Client: My target is a CUB domain-containing protein from Pseudomonas. What chemical problem does its site pose for an antibody Fv?

Consultant: Acidic side chains sit beside greasy leucines on both a helix and a loop, so a binder must cover hydrophobic surface while leaving charged groups access to water or polar partners. Every structure and binding verdict here comes from computation, not experiment.

Client: The target sequence is: MKSPNAFFEAPFLHNTQSPYIMTYDEFLGGKLRCSVVARYPNKIGETLTFYLIADTPYPSLDIIEIYSEQELWGTNVDRTRFSELEGKQVHAFFVVTRDSTFVGFSAMLRFEILAQ

My starting Fv is: VH: DVQLQESGPSLVKPSQTLSLTCSVTGDTENLYQFSWIRKFPGNRLEYMGYVFYSGSARYNPSLKSRISITRDTSKNQYYLDLNSVTTEDTATYYCANLDDYYWGQGTLVTVSA VL: DIVLTQSPATLSVTPGNSVSLSCRASQSVYQFLHWYQQKSHESPRLLIKYINELESGIPSRFRGRGRGTRFRLSINSVETEDFGMYFCQQDFNYPYTFGGGTKLEIK

Folding the sequences together gives this model.
Amino acid sequence: MKSPNAFFEAPFLHNTQSPYIMTYDEFLGGKLRCSVVARYPNKIGETLTFYLIADTPYPSLDIIEIYSEQELWGTNVDRTRFSELEGKQVHAFFVVTRDSTFVGFSAMLRFEILAQ
Amino acid sequence: DVQLQESGPSLVKPSQTLSLTCSVTGDTENLYQFSWIRKFPGNRLEYMGYVFYSGSARYNPSLKSRISITRDTSKNQYYLDLNSVTTEDTATYYCANLDDYYWGQGTLVTVSA
Amino acid sequence: DIVLTQSPATLSVTPGNSVSLSCRASQSVYQFLHWYQQKSHESPRLLIKYINELESGIPSRFRGRGRGTRFRLSINSVETEDFGMYFCQQDFNYPYTFGGGTKLEIK
């Protein structure tokens, strides 16, 4: 049995100049991402649901399936996928499940996406 | 298909500014960031910096204020200026897009009195 | 800066034999470790990205493995076209850095 209620570190902006600001260029390039550091072994088969919460009509999210032993996972937070987040204050976190059973969740990253 | 091609002088005197051009052609609509990398004699590679399509740039701290990377979007060209060169700046200079792993052919620049 | 140390500096091998090249990082680069090949008078050519993902068009005799700070590139049954320089590269932290390279040469 996996331990429920595992708590993970917040996601982080990868290779942005600021850890808490994604510039307009960084948002357009499509190569900036929030990444997750997994904390325990046997991760293959788990699902990460990545939430990006902002002042928008609907929640923004992405779902990532863990298929390898690589240590960092994430979603590309870019304008083509998440245009509604331009110019917004974003709160990001993720939830981990296995076979639809809750495994854990992360702390929250607060960051801003700058408008042009 | 994307092609990158470096051009500029092959010989520069010490204390002068090394200036290179990267010309980018092909299906470039999704390429927003271009880098300069150099390879010294002895095969050591150094990442120099990048510029975004908008003109915003980020430099390797090791090059401090000597480096400037700029662009002209109407010509789809990206430029490297390296000030106050010495013989230690002799290298093959590459432009690249490292997001999609496109590299130019490289251009050898010799700094010699 | 993250220092990538490659060993050996030079590796002599008879075609048909297999080799393993080493790359060690001064701190974890997670999966953000890539391998390039560079032959004389050519641009660097990406072989493997993210530790073990073989780039399209690269022969399956190339294989990457590793974790965290220790990585290896293996070439199974070396062919004459494989001789040249091999570099590891990290893009986990800015500035991006390259290893010092391993020269693969005919014995």

Consultant: Numbering is sequential along each chain. H: marks the heavy chain, L: the light, and target residues have no prefix. Each mutant is compared with the parent, the best design so far.

Client: Does H:Phe52 to Val compromise recognition of the target?

Consultant: Yes, predicted recognition is badly compromised. In CDR-H2, the phenylalanine lies against helix residues Asp25 and Glu26. Valine yields no reliable pose, perhaps because it is too short to cover them.

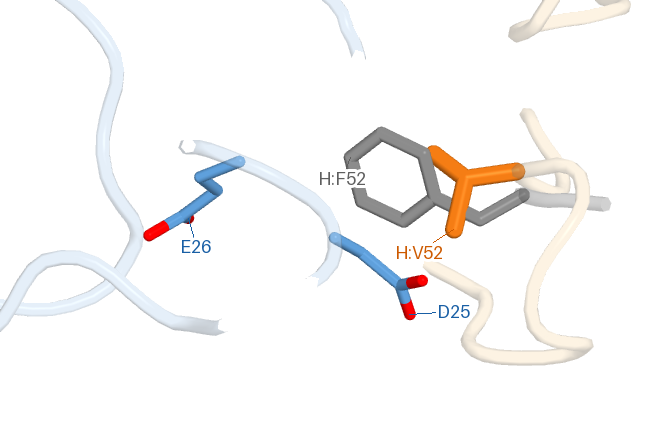
H:Phe52 to Val overlaid on the parent's pose near Asp25 and Glu26, with the old side chain gray, the new orange and the target's residues blue. Each close-up shows one of several predicted models, with close polar atoms joined by dashes; the description keeps to bonds found in a majority of the models.

Client: Determine whether binding rises after H:Phe52 to Tyr.

Consultant: Yes, predicted binding rises, and this mutant becomes the parent. The ring still rests on Asp25 and Glu26. Its hydroxyl may suit their acidic surroundings, though no new hydrogen bond appears.

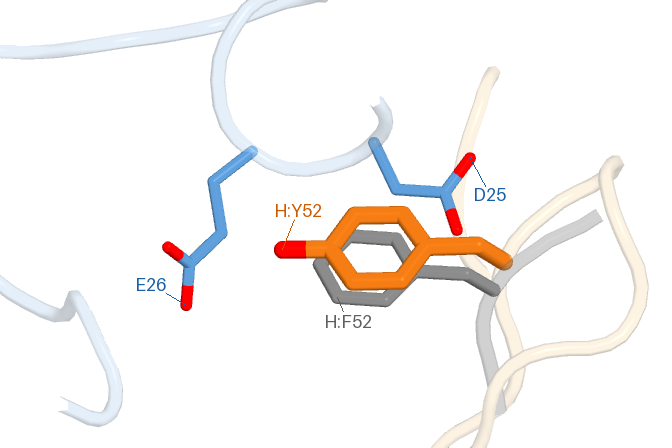
H:Phe52 to Tyr beside Asp25 and Glu26.

Client: Assess whether H:Ser56 to Pro damages binding.

Consultant: It does; modelled binding suffers. This CDR-H2 serine hydrogen-bonds to Asp25, whereas proline only leans on it. With neither a hydroxyl nor a backbone NH, proline has no donor to offer the carboxylate.

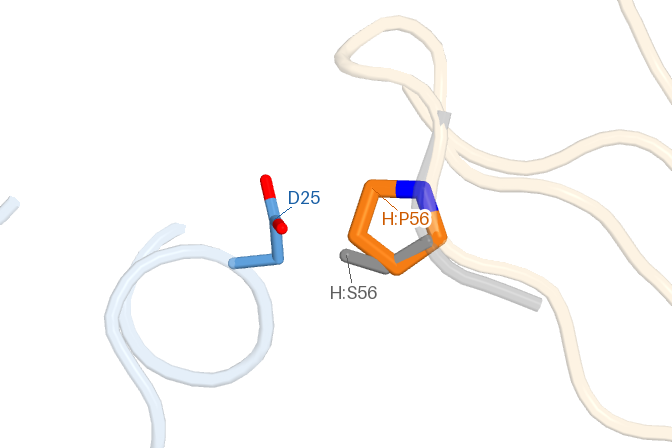
H:Ser56 to Pro next to Asp25.

Client: Would ordering L:Tyr30 to Trp give me a better binder than I have now?

Consultant: No, a far worse one is predicted. The CDR-L1 tyrosine packs against loop residues Glu71 and Leu72. Tryptophan leaves the docking uncertain, so its larger rings may fit poorly there.

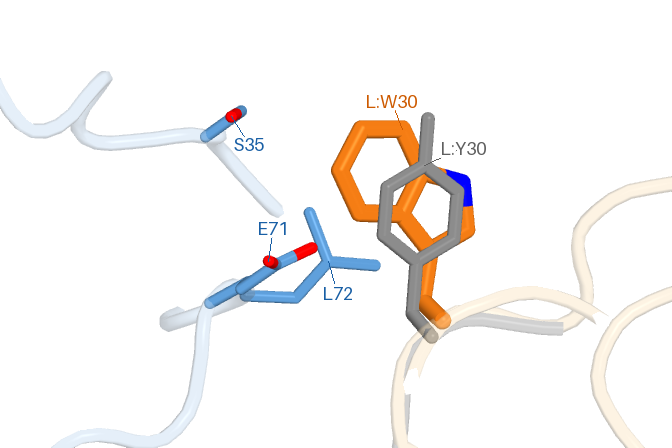
L:Tyr30 to Trp with Ser35, Glu71 and Leu72.

Client: Does L:Phe32 to Asn compromise recognition?

Consultant: Yes, severely, in the prediction. This CDR-L1 ring touches His14, Arg33 and Leu72, and no convincing pose emerges with asparagine. A small amide probably cannot replace that broad nonpolar surface.

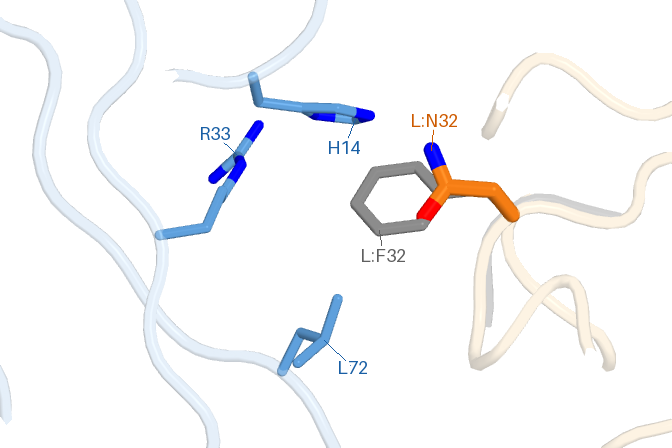
L:Phe32 to Asn overlaid on the parent's pose by His14, Arg33 and Leu72.

Client: Determine whether binding rises after H:Ser56 to Gly.

Consultant: Yes, computed binding rises, making this the parent. The hydrogen bond to Asp25 now comes from the backbone. H:Tyr52 and H:Tyr53 also reach Leu28, and H:Arg58 bonds to the backbone of Asn15. Glycine's small size and flexibility plausibly let the loop settle closer.

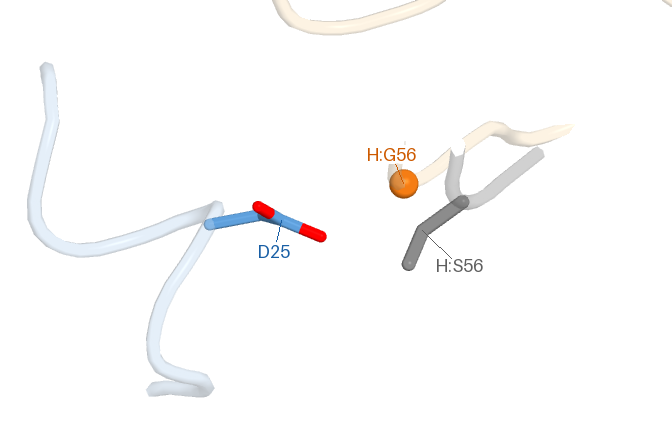
H:Ser56 to Gly beside Asp25.

Client: Assess whether H:Tyr52 to Val damages binding.

Consultant: It does; predicted binding suffers greatly. Tyrosine spans Asp25, Glu26 and Leu28, while valine again gives no dependable pose. Seeing this in two backgrounds suggests the position needs a ring's reach.

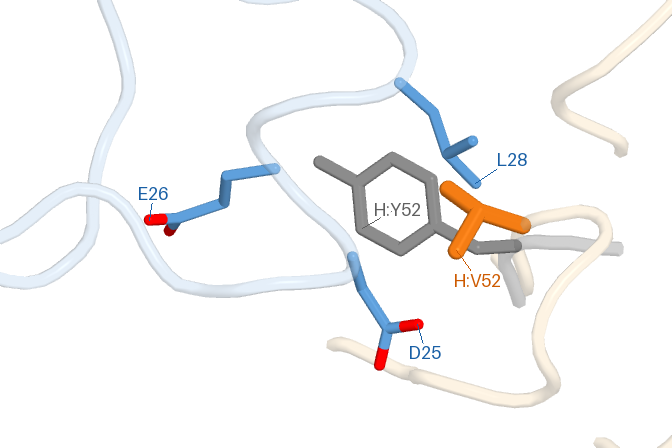
H:Tyr52 to Val overlaid on the parent's pose near Asp25, Glu26 and Leu28.

Client: Would ordering L:Tyr96 to His give me a better binder?

Consultant: No, expect a worse one. The CDR-L3 tyrosine hydrogen-bonds to Asn15, which histidine only grazes, and H:Tyr53 loses Leu28. Histidine can form hydrogen bonds, but is probably too short for this one.

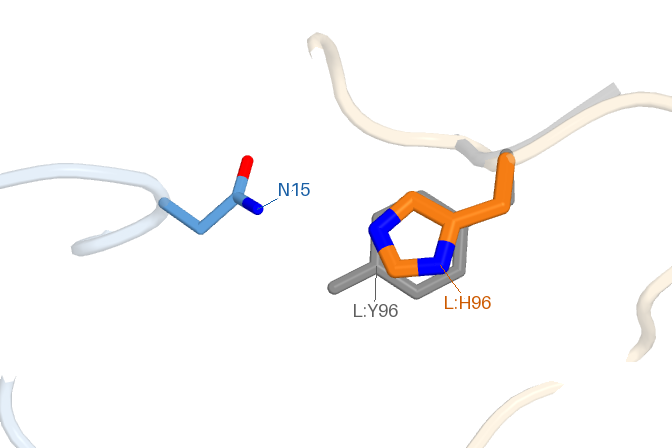
L:Tyr96 to His near Asn15.

Client: Does L:Tyr30 to His compromise recognition?

Consultant: Yes, modelled recognition is heavily compromised. Tyrosine's packing on Glu71 and Leu72 gives way to no consistent contact. The pose moves, and framework residue L:Arg67 stops packing against Glu71. Together with the tryptophan result, this suggests that being aromatic is insufficient here.

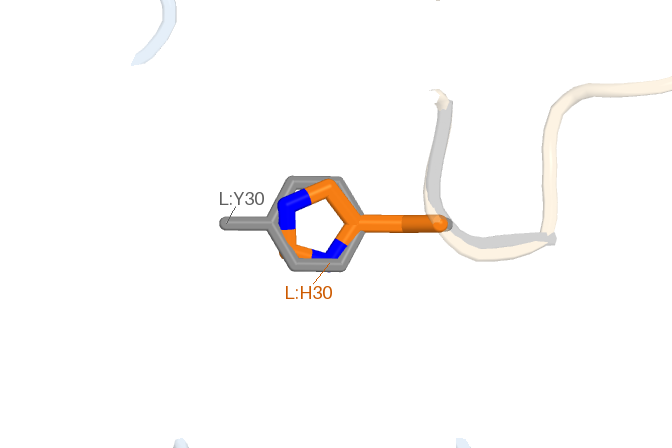
L:Tyr30 to His, with the parent overlaid on the new pose and no target residue near enough to draw.

Client: Determine whether binding rises after H:Gly56 to Tyr.

Consultant: No, predicted binding falls steeply. Tyrosine hydrogen-bonds to Gln17 and packs against Asp25, but the backbone bond to Asp25 disappears. So does the packing of H:Tyr52 on Leu28 and of L:Arg67 on Glu71. The added bulk seems to unseat the wider interface.

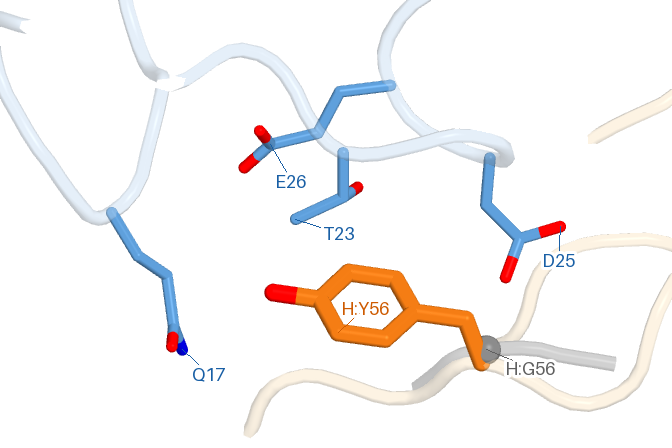
H:Gly56 to Tyr among Gln17, Thr23, Asp25 and Glu26.

Client: Assess whether H:Tyr53 to Trp damages binding.

Consultant: It doesn't; computed binding is about the same, and the parent stays. Either side chain at this CDR-H2 position rests on Leu28, so the larger one apparently fits without adding anything useful.

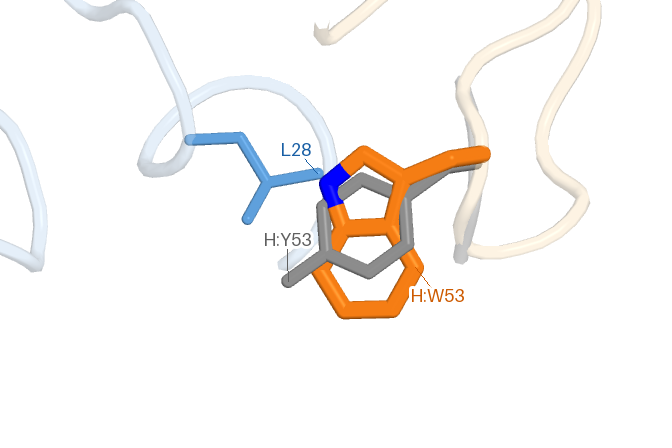
H:Tyr53 to Trp against Leu28.

Client: Would ordering L:Gln31 to Asn give me a better binder?

Consultant: No, a much worse one is predicted. This CDR-L1 glutamine packs against Gln70 and Leu72 and hydrogen-bonds to the Leu72 backbone. Asparagine gives no trustworthy pose; being one carbon shorter, its amide may not reach.

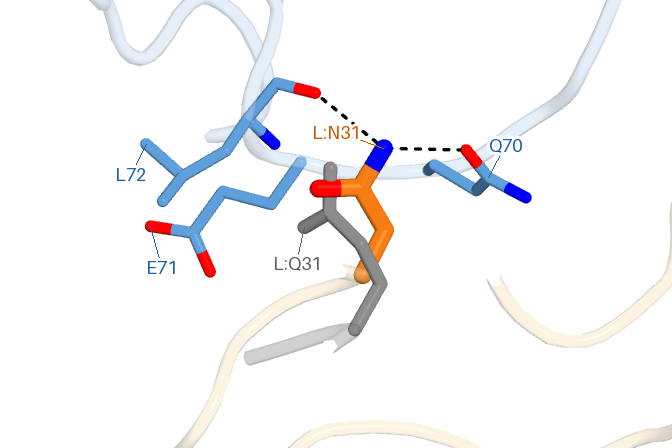
L:Gln31 to Asn with Gln70, Glu71 and Leu72.

Client: Does L:Phe32 to Tyr compromise recognition?

Consultant: Yes, predicted recognition is badly compromised. The ring keeps His14 and Leu72 and trades packing on Arg33 for a hydrogen bond. L:Phe92 gains Phe12, while H:Tyr53 loses Leu28. These changes don't explain so large a drop, though a partly buried hydroxyl could be costly.

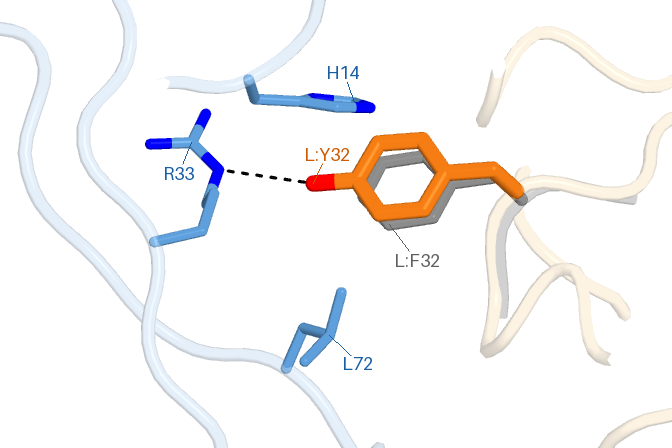
L:Phe32 to Tyr beside His14, Arg33 and Leu72.

Client: Determine whether binding rises after H:Gly55 to Arg.

Consultant: No, it falls sharply in the model. This CDR-H2 glycine only brushes Asp25. Arginine might seem a natural partner for that acid, yet no credible pose results. The loop may need glycine's backbone freedom, or lack room.

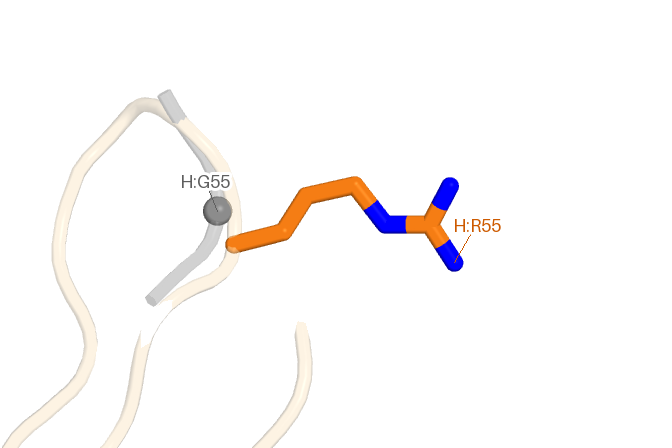
H:Gly55 to Arg, with no target residue close enough to draw.

Client: Assess whether L:Gln31 to Trp damages binding.

Consultant: It does; expected binding suffers severely. Glutamine's fit against Gln70 and Leu72 gives way to an unresolved pose. Since asparagine fares similarly, the position seems to need a slender side chain with an amide at glutamine's distance.

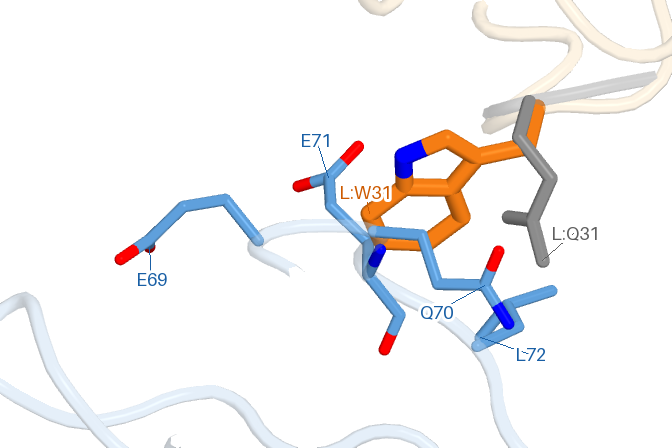
L:Gln31 to Trp overlaid on the parent's pose by Glu69, Gln70, Glu71 and Leu72.

Client: Would ordering H:Tyr32 to Ile give me a better binder?

Consultant: Yes, a better one is predicted, and it becomes the parent. This CDR-H1 position still packs against Leu28, and L:Phe92 picks up Phe12. A compact aliphatic side chain may nest against leucine more comfortably than a ring does.

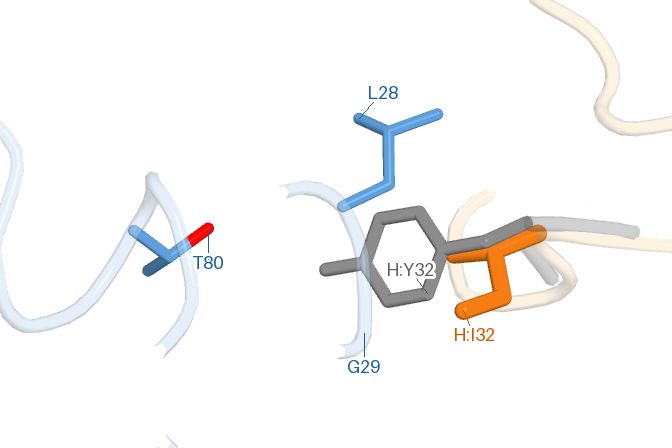
H:Tyr32 to Ile with Leu28, Gly29 and Thr80.

Client: Which design is best overall?

Consultant: The one combining H:Phe52 to Tyr, H:Ser56 to Gly and H:Tyr32 to Ile. It has a confidently modelled interface and is predicted to bind far better than the start. Its sequence is: VH: DVQLQESGPSLVKPSQTLSLTCSVTGDTENLIQFSWIRKFPGNRLEYMGYVYYSGGARYNPSLKSRISITRDTSKNQYYLDLNSVTTEDTATYYCANLDDYYWGQGTLVTVSA VL: DIVLTQSPATLSVTPGNSVSLSCRASQSVYQFLHWYQQKSHESPRLLIKYINELESGIPSRFRGRGRGTRFRLSINSVETEDFGMYFCQQDFNYPYTFGGGTKLEIK

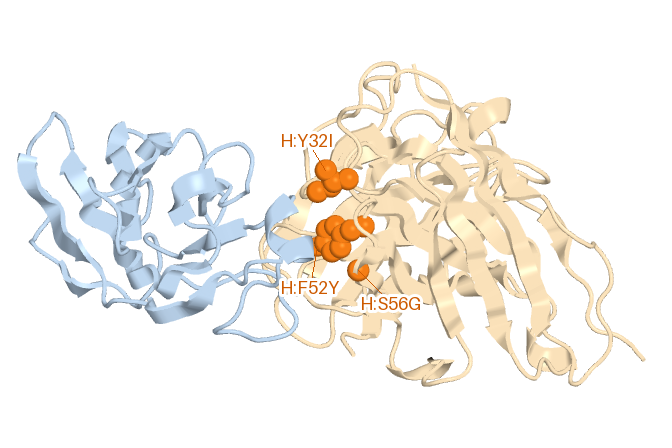
The final complex, with the target pale blue, the binder pale orange and side chains that differ from the start as orange spheres.

Client: What does this target want from a binder?

Consultant: At the helix, the predictions favor tyrosine at H:52 across Asp25, Glu26 and Leu28, with isoleucine at H:32 and tyrosine or tryptophan at H:53 covering Leu28. Asp25 takes hydrogen bonds from H:Ser54 and the backbone of H:Gly56, and glycine is also preferred at H:55.

Around Leu72, they favor keeping L:Tyr30, L:Gln31 and L:Phe32, and near Asn15, L:Tyr96 over histidine. The L:Arg67 salt bridge to Glu71, the bonds of H:Arg58 and L:Asp91 to Asn15, and L:Phe92 against Phe12, His14 and Leu72 complete the interface, though no swap probes them.

They argue against valine at H:52, bulk at H:55 or H:56, proline at H:56, and even conservative swaps at those three CDR-L1 positions. An extra hydrogen bond does not ensure better predicted binding when the surrounding packing changes.